An acidic surface poses a chemical problem: a binder has to cover its nonpolar patches without stranding the nearby carboxylates away from water or a polar partner. The target here is a DUF3805 domain-containing protein from Pseudomonadota, whose site spans several strands, a helix and adjoining loops rich in glutamate. The binder is a nanobody.

Target sequence: MNIIETDFWCLMLPPEWSAEEEEGSVLITDQDGIGELAITTLVREPDGAPETSLLDIAQSESPEVSSWAAATFGDFLGVTGEFTEEGAVLQEWYLSHGVALLYCTYACDVEDAGMDMPAVEEILGTLVPGDALLVD

Starting nanobody: EVQLVESGGGLVQPGGSLTLSCAASSSFFLLMRMAWYRQAPGKKRELVAGISPRGNTEYMDSVKGRFTISRDNAKNSVYLQMNSLRAEDTAVYYCAAKGPGKYGREYWGQGTLVTVSS

Here is the predicted structure of the unmutated complex.
């Protein structure tokens, strides 16, 4: 198991999975290369206005998704949905804890749909807040 | 819905200048690679300039030294300053955005026409 640490979150990867940083996003693949899990972190600073809900953000950013379900990975709470585009299946999660919003996607070719989803959900299930979210 | 809206196109003389603007309606603009593409009639669309989330830029060879891409993250906007324009720069210019990774989402504007003619 390899630990991936960022300022805002940490997770654990099985030995056959690896992570690569790309311009502020973390790209996670297994050695078979079937699909790609991507985690993108946005920091939302409070400004006194009512905070836009995760569902509203998800519907605005991902109108292709027809329905959203609740999702929980440790302290990160939010919504998940999926859609298909150009021969790929994309599962999306919009999760938050404190000021951190995590946009997570797992994408693969349609012929591989569902193969790695249990492993992806186990990996996301290891999410914990990073040090920047633990400093009150 | 995510939208990219271009502006600033028009008719200009050879040797002239134009600034193209693109406004994005995404909460995730800070994390997107932004780019300008162009397509002249009868030709394939080509990358003109790109700018990464961290501000690293790239340019096609024929525009280096003449065009400058920049981004203003506070305004969710990207710009293309075009100087020393030539007739061969005549094209429809498209703003594009891409999320990270192989399956990153792609977004395209509707395009703005630039005509360089005497």
């Amino acid at each position: 198991m390899n630990i991936i640490e960022t300022d805002f979150w940490c997770l654990m990867l099985p030995p056959e999975w690896s992570a690569e940083e790309e311009e502020g996003s973390v790209l996670i693949t297994d050695q078979d290369g079937i699909g790609e899990l991507a985690i993108t972190t946005l920091v939302r600073e409070p400004d006194g206005a009512p905070e836009t809900s995760l569902l509203d953000i998800a519907q605005s950013e991902s109108p292709e998704v027809s329905s959203w379900a609740a999702a929980t990975f440790g302290d990160f709470l939010g919504v998940t949905g999926e859609f298909t585009e150009e021969g790929a299946v994309l599962q999306e999660w919009y999760l938050s804890h404190g000021v951190a919003l995590l946009y997570c996607t797992y994408a693969c070719d349609v012929e591989d749909a569902g193969m790695d989803m249990p492993a992806v959900e186990e990996i996301l299930g290891t999410l914990v807040p990073g040090d920047a979210l633990l400093v009150d | 819905e995510v939208q990219l809206v271009e502006s600033g196109g028009g008719l200009v003389q050879p040797g002239g200048s134009l600034t193209l603007s693109c406004a994005a309606s995404s909460s995730f603009f800070l994390l997107m690679r932004m780019a300008w593409y162009r397509q002249a009639p009868g030709k394939k669309r080509e990358l003109v300039a790109g700018i990464s989330p961290r501000g690293n830029t790239e340019y096609m060879d024929s525009v280096k030294g003449r065009f400058t891409i920049s981004r203003d993250n506070a305004k969710n906007s990207v710009y293309l300053q075009m100087n020393s324009l030539r007739a061969e720069d005549t094209a429809v210019y498209y703003c594009a955005a891409k999320g990270p990774g192989k399956y990153g989402r792609e977004y395209w504007g509707q395009g703005t026409l630039v005509t360089v003619s005497s």

All structures and binding outcomes here are computed predictions, not measurements. Each candidate is compared with the working design, the best so far. Numbering is sequential along each chain rather than by an antibody scheme.

## Candidate 1: F28Y

The binder's F28, in CDR1, rests against target E61, Y94, L101 and Y103. Modelled with tyrosine here, the nanobody appears to bind far worse. No reliable pose emerges, but the added hydroxyl may be hard to fit or to bury in this largely nonpolar pocket.

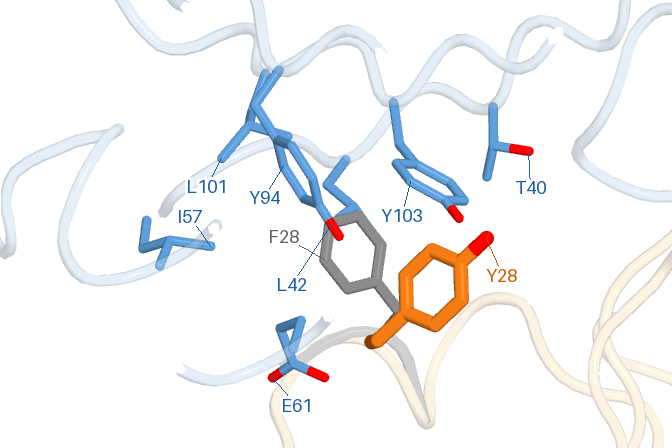
F28Y near target E61, Y94, L101 and Y103, with the old side chain gray, the new one orange and target residues blue. These views use one predicted model apiece and draw its polar contacts as dashes; the description keeps to bonds found in a majority of the models.

## Candidate 2: K102P

K102, in the binder's CDR3, hydrogen bonds through its backbone to target E36. In the model, proline leaves the binder much worse at binding, with no dependable placement. Proline lacks an amide hydrogen and restricts the backbone, so it probably disrupts that bond or the loop's shape.

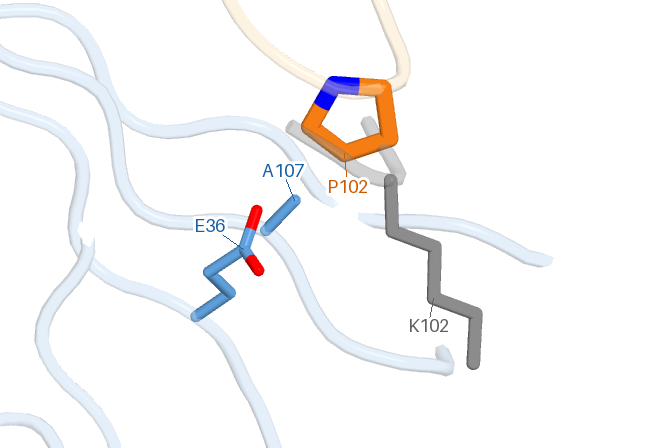
K102P beside target E36 and A107.

## Candidate 3: F28L

This swap puts leucine in place of the binder ring that meets target E61, Y94, L101 and Y103. The predicted call is stronger binding, and F28L enters the working design.

Leucine keeps all those partners except L101. Elsewhere, binder L31 reaches target Y103 and binder S52 and N56 gain contacts with target E23, while binder S27 loses a hydrogen bond to target E61. A smaller nonpolar side chain may let the loops settle more closely.

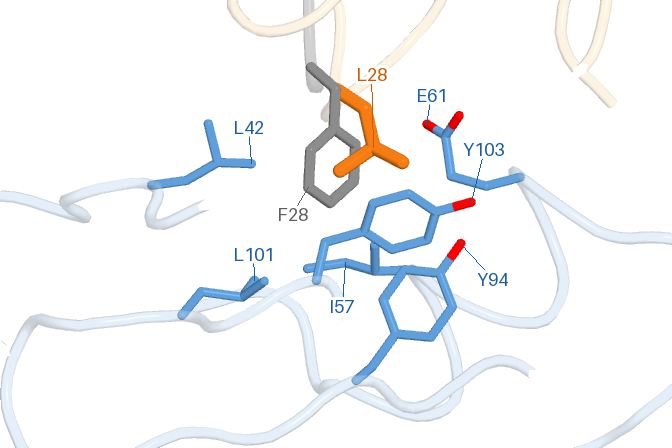
F28L among target E61, Y94, L101 and Y103.

## Candidate 4: R54K

The binder's R54, in CDR2, forms a salt bridge with target E21 and lies against E23. With lysine, predicted binding stays about level, so R54 remains. Lysine still touches E23 but loses the bridge, which suggests that this pairing is dispensable, at least while the positive charge is kept.

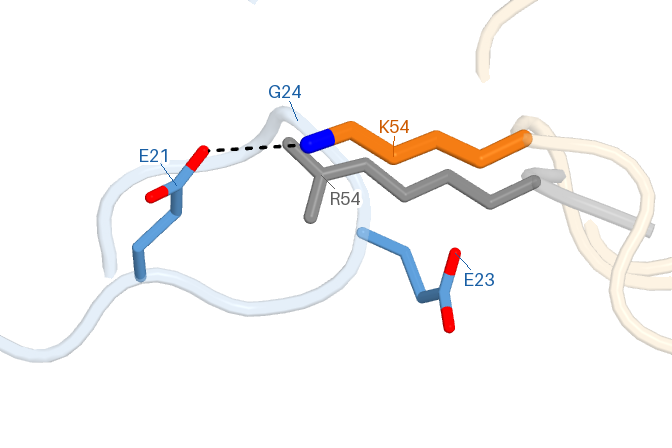
R54K near target E21, E23 and G24.

## Candidate 5: R105Y

R105, in the binder's CDR3, forms salt bridges with target E64 and E92, hydrogen bonds to S62 and the E61 backbone, and leans on F83. The tyrosine variant, modelled with the target, seems a far weaker binder. Its placement is uncertain, but a rigid, neutral ring is unlikely to replace a cation between carboxylates.

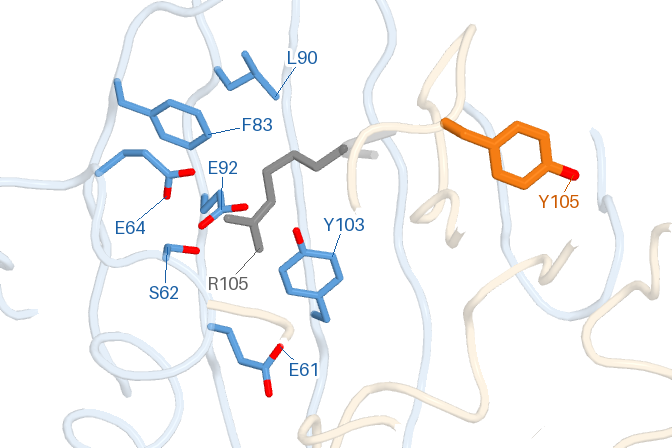
R105Y laid onto the earlier design's pose, near target S62, E64, F83 and E92.

## Candidate 6: S52R

The binder's S52, in CDR2, touches and hydrogen bonds to target E23. Arginine is modelled here and appears to impair binding, so serine stays. The arginine does form a salt bridge with E23, and the contacts alone do not explain the loss. Confining a long, flexible side chain may cost more than the bridge returns.

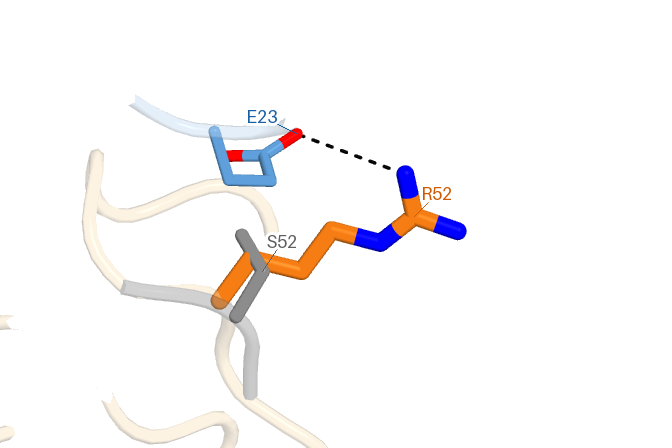
S52R beside target E23.

## Candidate 7: Y103V

The binder's own Y103, in CDR3, lies against target E36, A88, A107 and C108 and hydrogen bonds to D109. In the model, valine makes the nanobody much poorer at binding. There is no trustworthy pose, but valine is probably too short to span the patch that the ring covers.

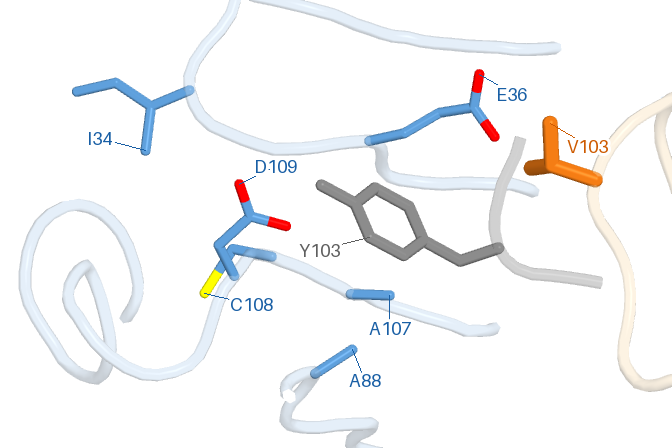
Binder Y103V laid onto the earlier design's pose, near target E36, A88, A107 and D109.

## Candidate 8: L31W

The binder's L31, in CDR1, sits on the target's strands at T40 and Y103. For tryptophan, the prediction is a large loss of binding, with no settled complex. The bulky indole likely needs more room than this surface leaves.

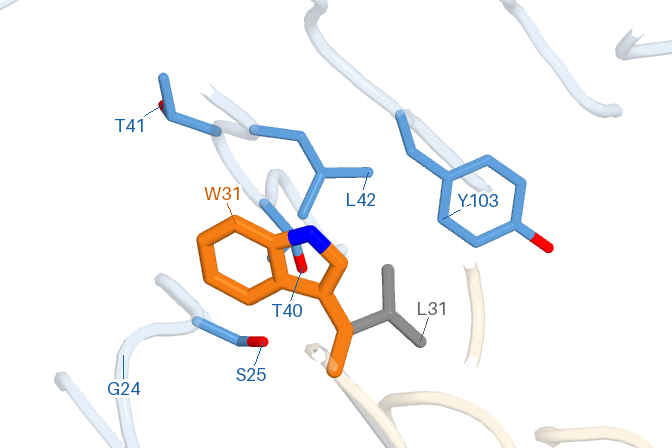
L31W laid onto the earlier design's pose, near target T40, L42 and Y103.

## Candidate 9: L28R

The binder's L28 nestles against target E61, Y94 and Y103. Given arginine, computed binding drops steeply, and the nanobody cannot be placed reliably. Despite the glutamates nearby, the pocket seems unsuited to a long, charged side chain.

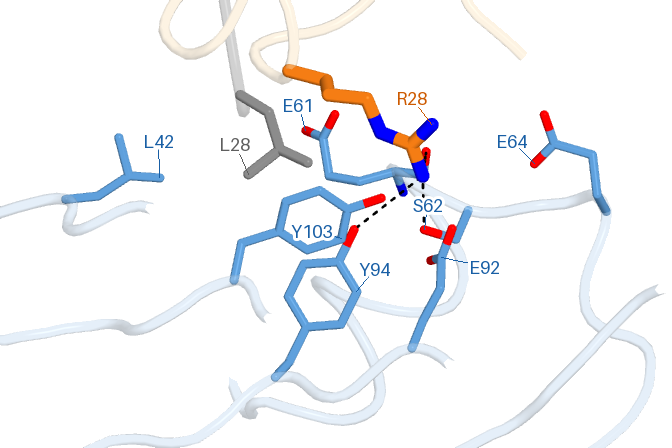
L28R among target E61, E92, Y94 and Y103.

## Candidate 10: Y107K

Y107, in the binder's CDR3, only grazes target E61. The modelled lysine variant seems a stronger binder, and Y107K is carried forward.

Lysine makes just glancing contact with target E61 and E64. Binder R105 gains contact with target L90, while binder E1 loses its backbone hydrogen bond to target S60. These changes explain little; longer-range attraction to the acidic surface is a plausible cause.

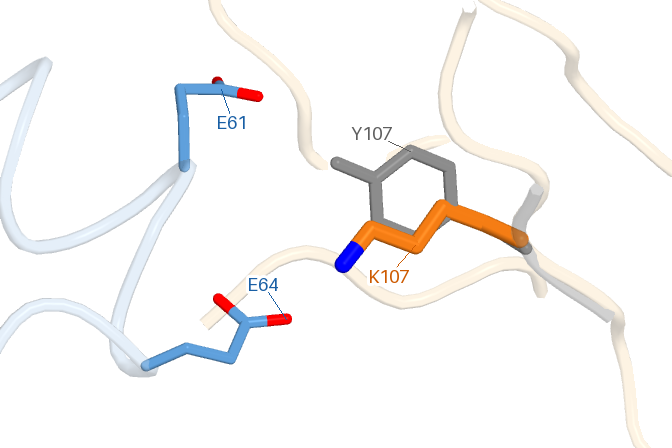
Y107K near target E61 and E64.

## Candidate 11: K102N

Binder K102 holds target E36 through a backbone hydrogen bond. Asparagine, when modelled, appears to leave binding essentially unaffected, and lysine stays.

Asparagine keeps that bond and adds packing and another hydrogen bond to E36. Binder Y103 loses its bond to target D109, and binder P100 moves from target S25 to T40 and Y103. Together with the proline result, this suggests that the backbone matters more here than the side chain.

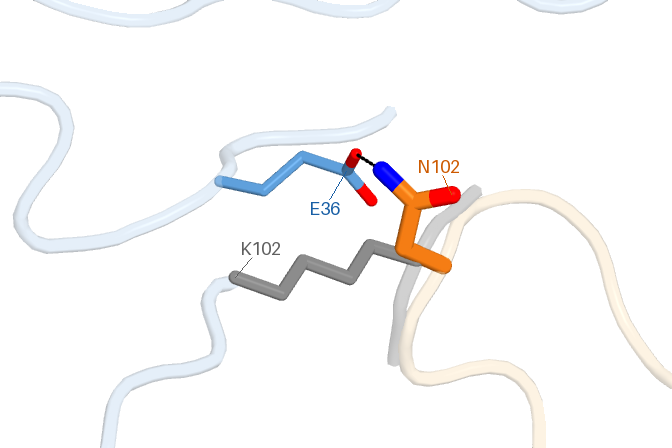
K102N beside target E36.

## Candidate 12: L31I

In the working design, L31 touches target T40, L42 and Y103. In the model, isoleucine leaves the nanobody better at binding, so L31I is kept.

Isoleucine has the same partners, while binder P100 shifts from target S25 to T40 and Y103. That shift also accompanies K102N without a gain, so it may not be the cause. Branching nearer the backbone perhaps fits the strands better without adding bulk.

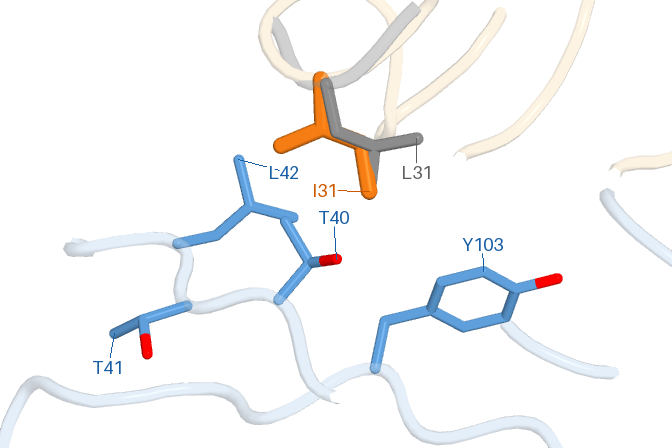
L31I against target T40, L42 and Y103.

## Candidate 13: Y103F

This swap removes the hydroxyl by which binder Y103 bonds to target D109. The predicted call is no real change, and tyrosine is retained. Phenylalanine loses that bond but still covers target E36, A88, A107 and C108, so the ring seems to do most of the work.

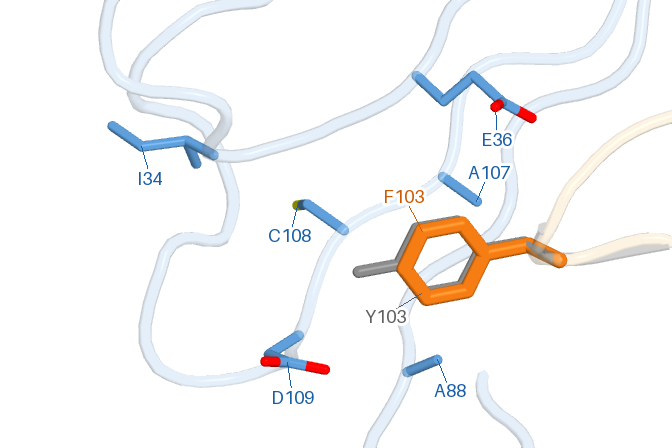
Binder Y103F near target E36, A88, A107, C108 and D109.

## Candidate 14: L28D

Aspartate replaces the binder leucine that contacts target E61, Y94 and Y103. Expected binding falls sharply, and no credible pose results. Burying a carboxylate beside E61 probably adds charge repulsion to the loss of nonpolar packing.

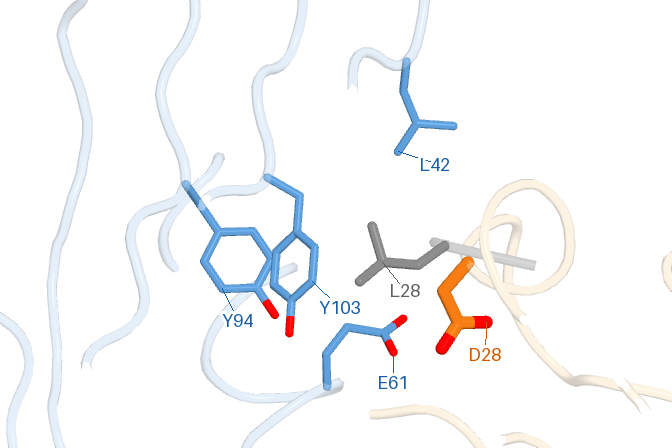
L28D laid onto the earlier design's pose, near target L42, E61, Y94 and Y103.

## Candidate 15: P100V

P100, in the binder's CDR3, rests on target T40 and Y103. Modelled in the complex, the valine variant seems a much weaker binder.

Valine meets target S25 and L27 instead. Binder V2 loses its backbone bond to target S60, and binder S27 and L28 lose contact with target I57 and Y94, respectively. Proline may hold CDR3 in a shape that also helps seat CDR1 and the N-terminus.

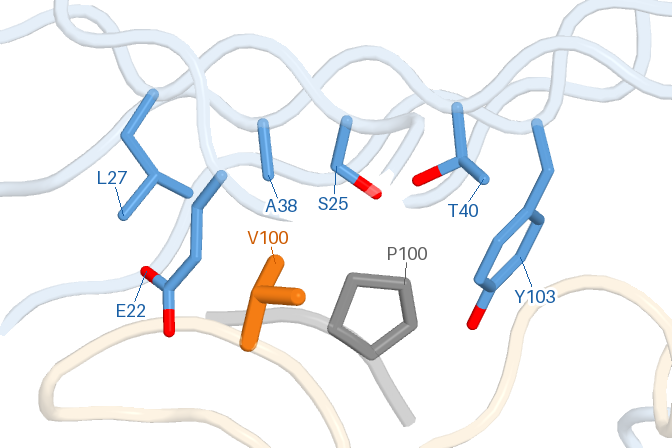
P100V near target S25, L27, T40 and Y103.

## Candidate 16: Y103D

Binder Y103 covers target E36, A88, A107 and C108 and bonds to D109. Aspartate is modelled in its place and appears to impair binding severely, leaving the pose undetermined. The likely cause is loss of the ring, compounded by a negative charge near E36 and D109.

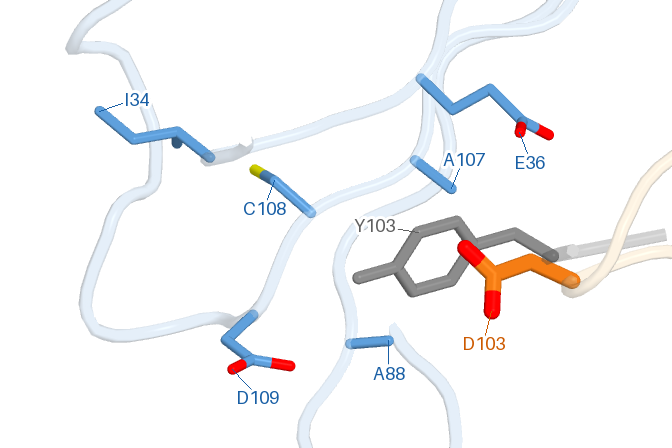
Binder Y103D near target E36, A88, A107 and D109.

## What this target wants

The best design carries F28L/L31I/Y107K. It is predicted to bind far better than the start, with a confidently modelled interface.

Final nanobody: EVQLVESGGGLVQPGGSLTLSCAASSSLFLIMRMAWYRQAPGKKRELVAGISPRGNTEYMDSVKGRFTISRDNAKNSVYLQMNSLRAEDTAVYYCAAKGPGKYGREKWGQGTLVTVSS

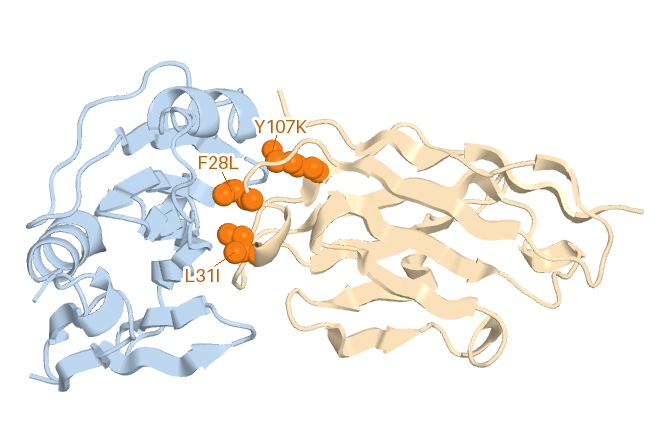
The final complex, with the target pale blue, the binder pale orange and the side chains that differ from the start as orange spheres.

In the binder's CDR1, the predictions favor medium-sized aliphatic side chains: leucine at 28, between the target's helix and strands, and isoleucine at 31. In CDR3 they favor proline at 100, a backbone at 102 that can bond to target E36, and an aromatic ring at 103, with or without its hydroxyl.

Positive charge is favored at particular binder positions. In the final model, R105 pairs with target E64 and E85 and lies on F83 and L90, while K107 bonds to the backbone of target E61. In CDR2, serine is preferred to arginine at 52, and arginine or lysine serves at 54.

On the binder, the predictions disfavor tyrosine or either charge at 28, tryptophan at 31, valine at 100, proline at 102, loss of the ring at 103 and tyrosine at 105. Even on this acidic target, an added cation is expected to help only where it fits.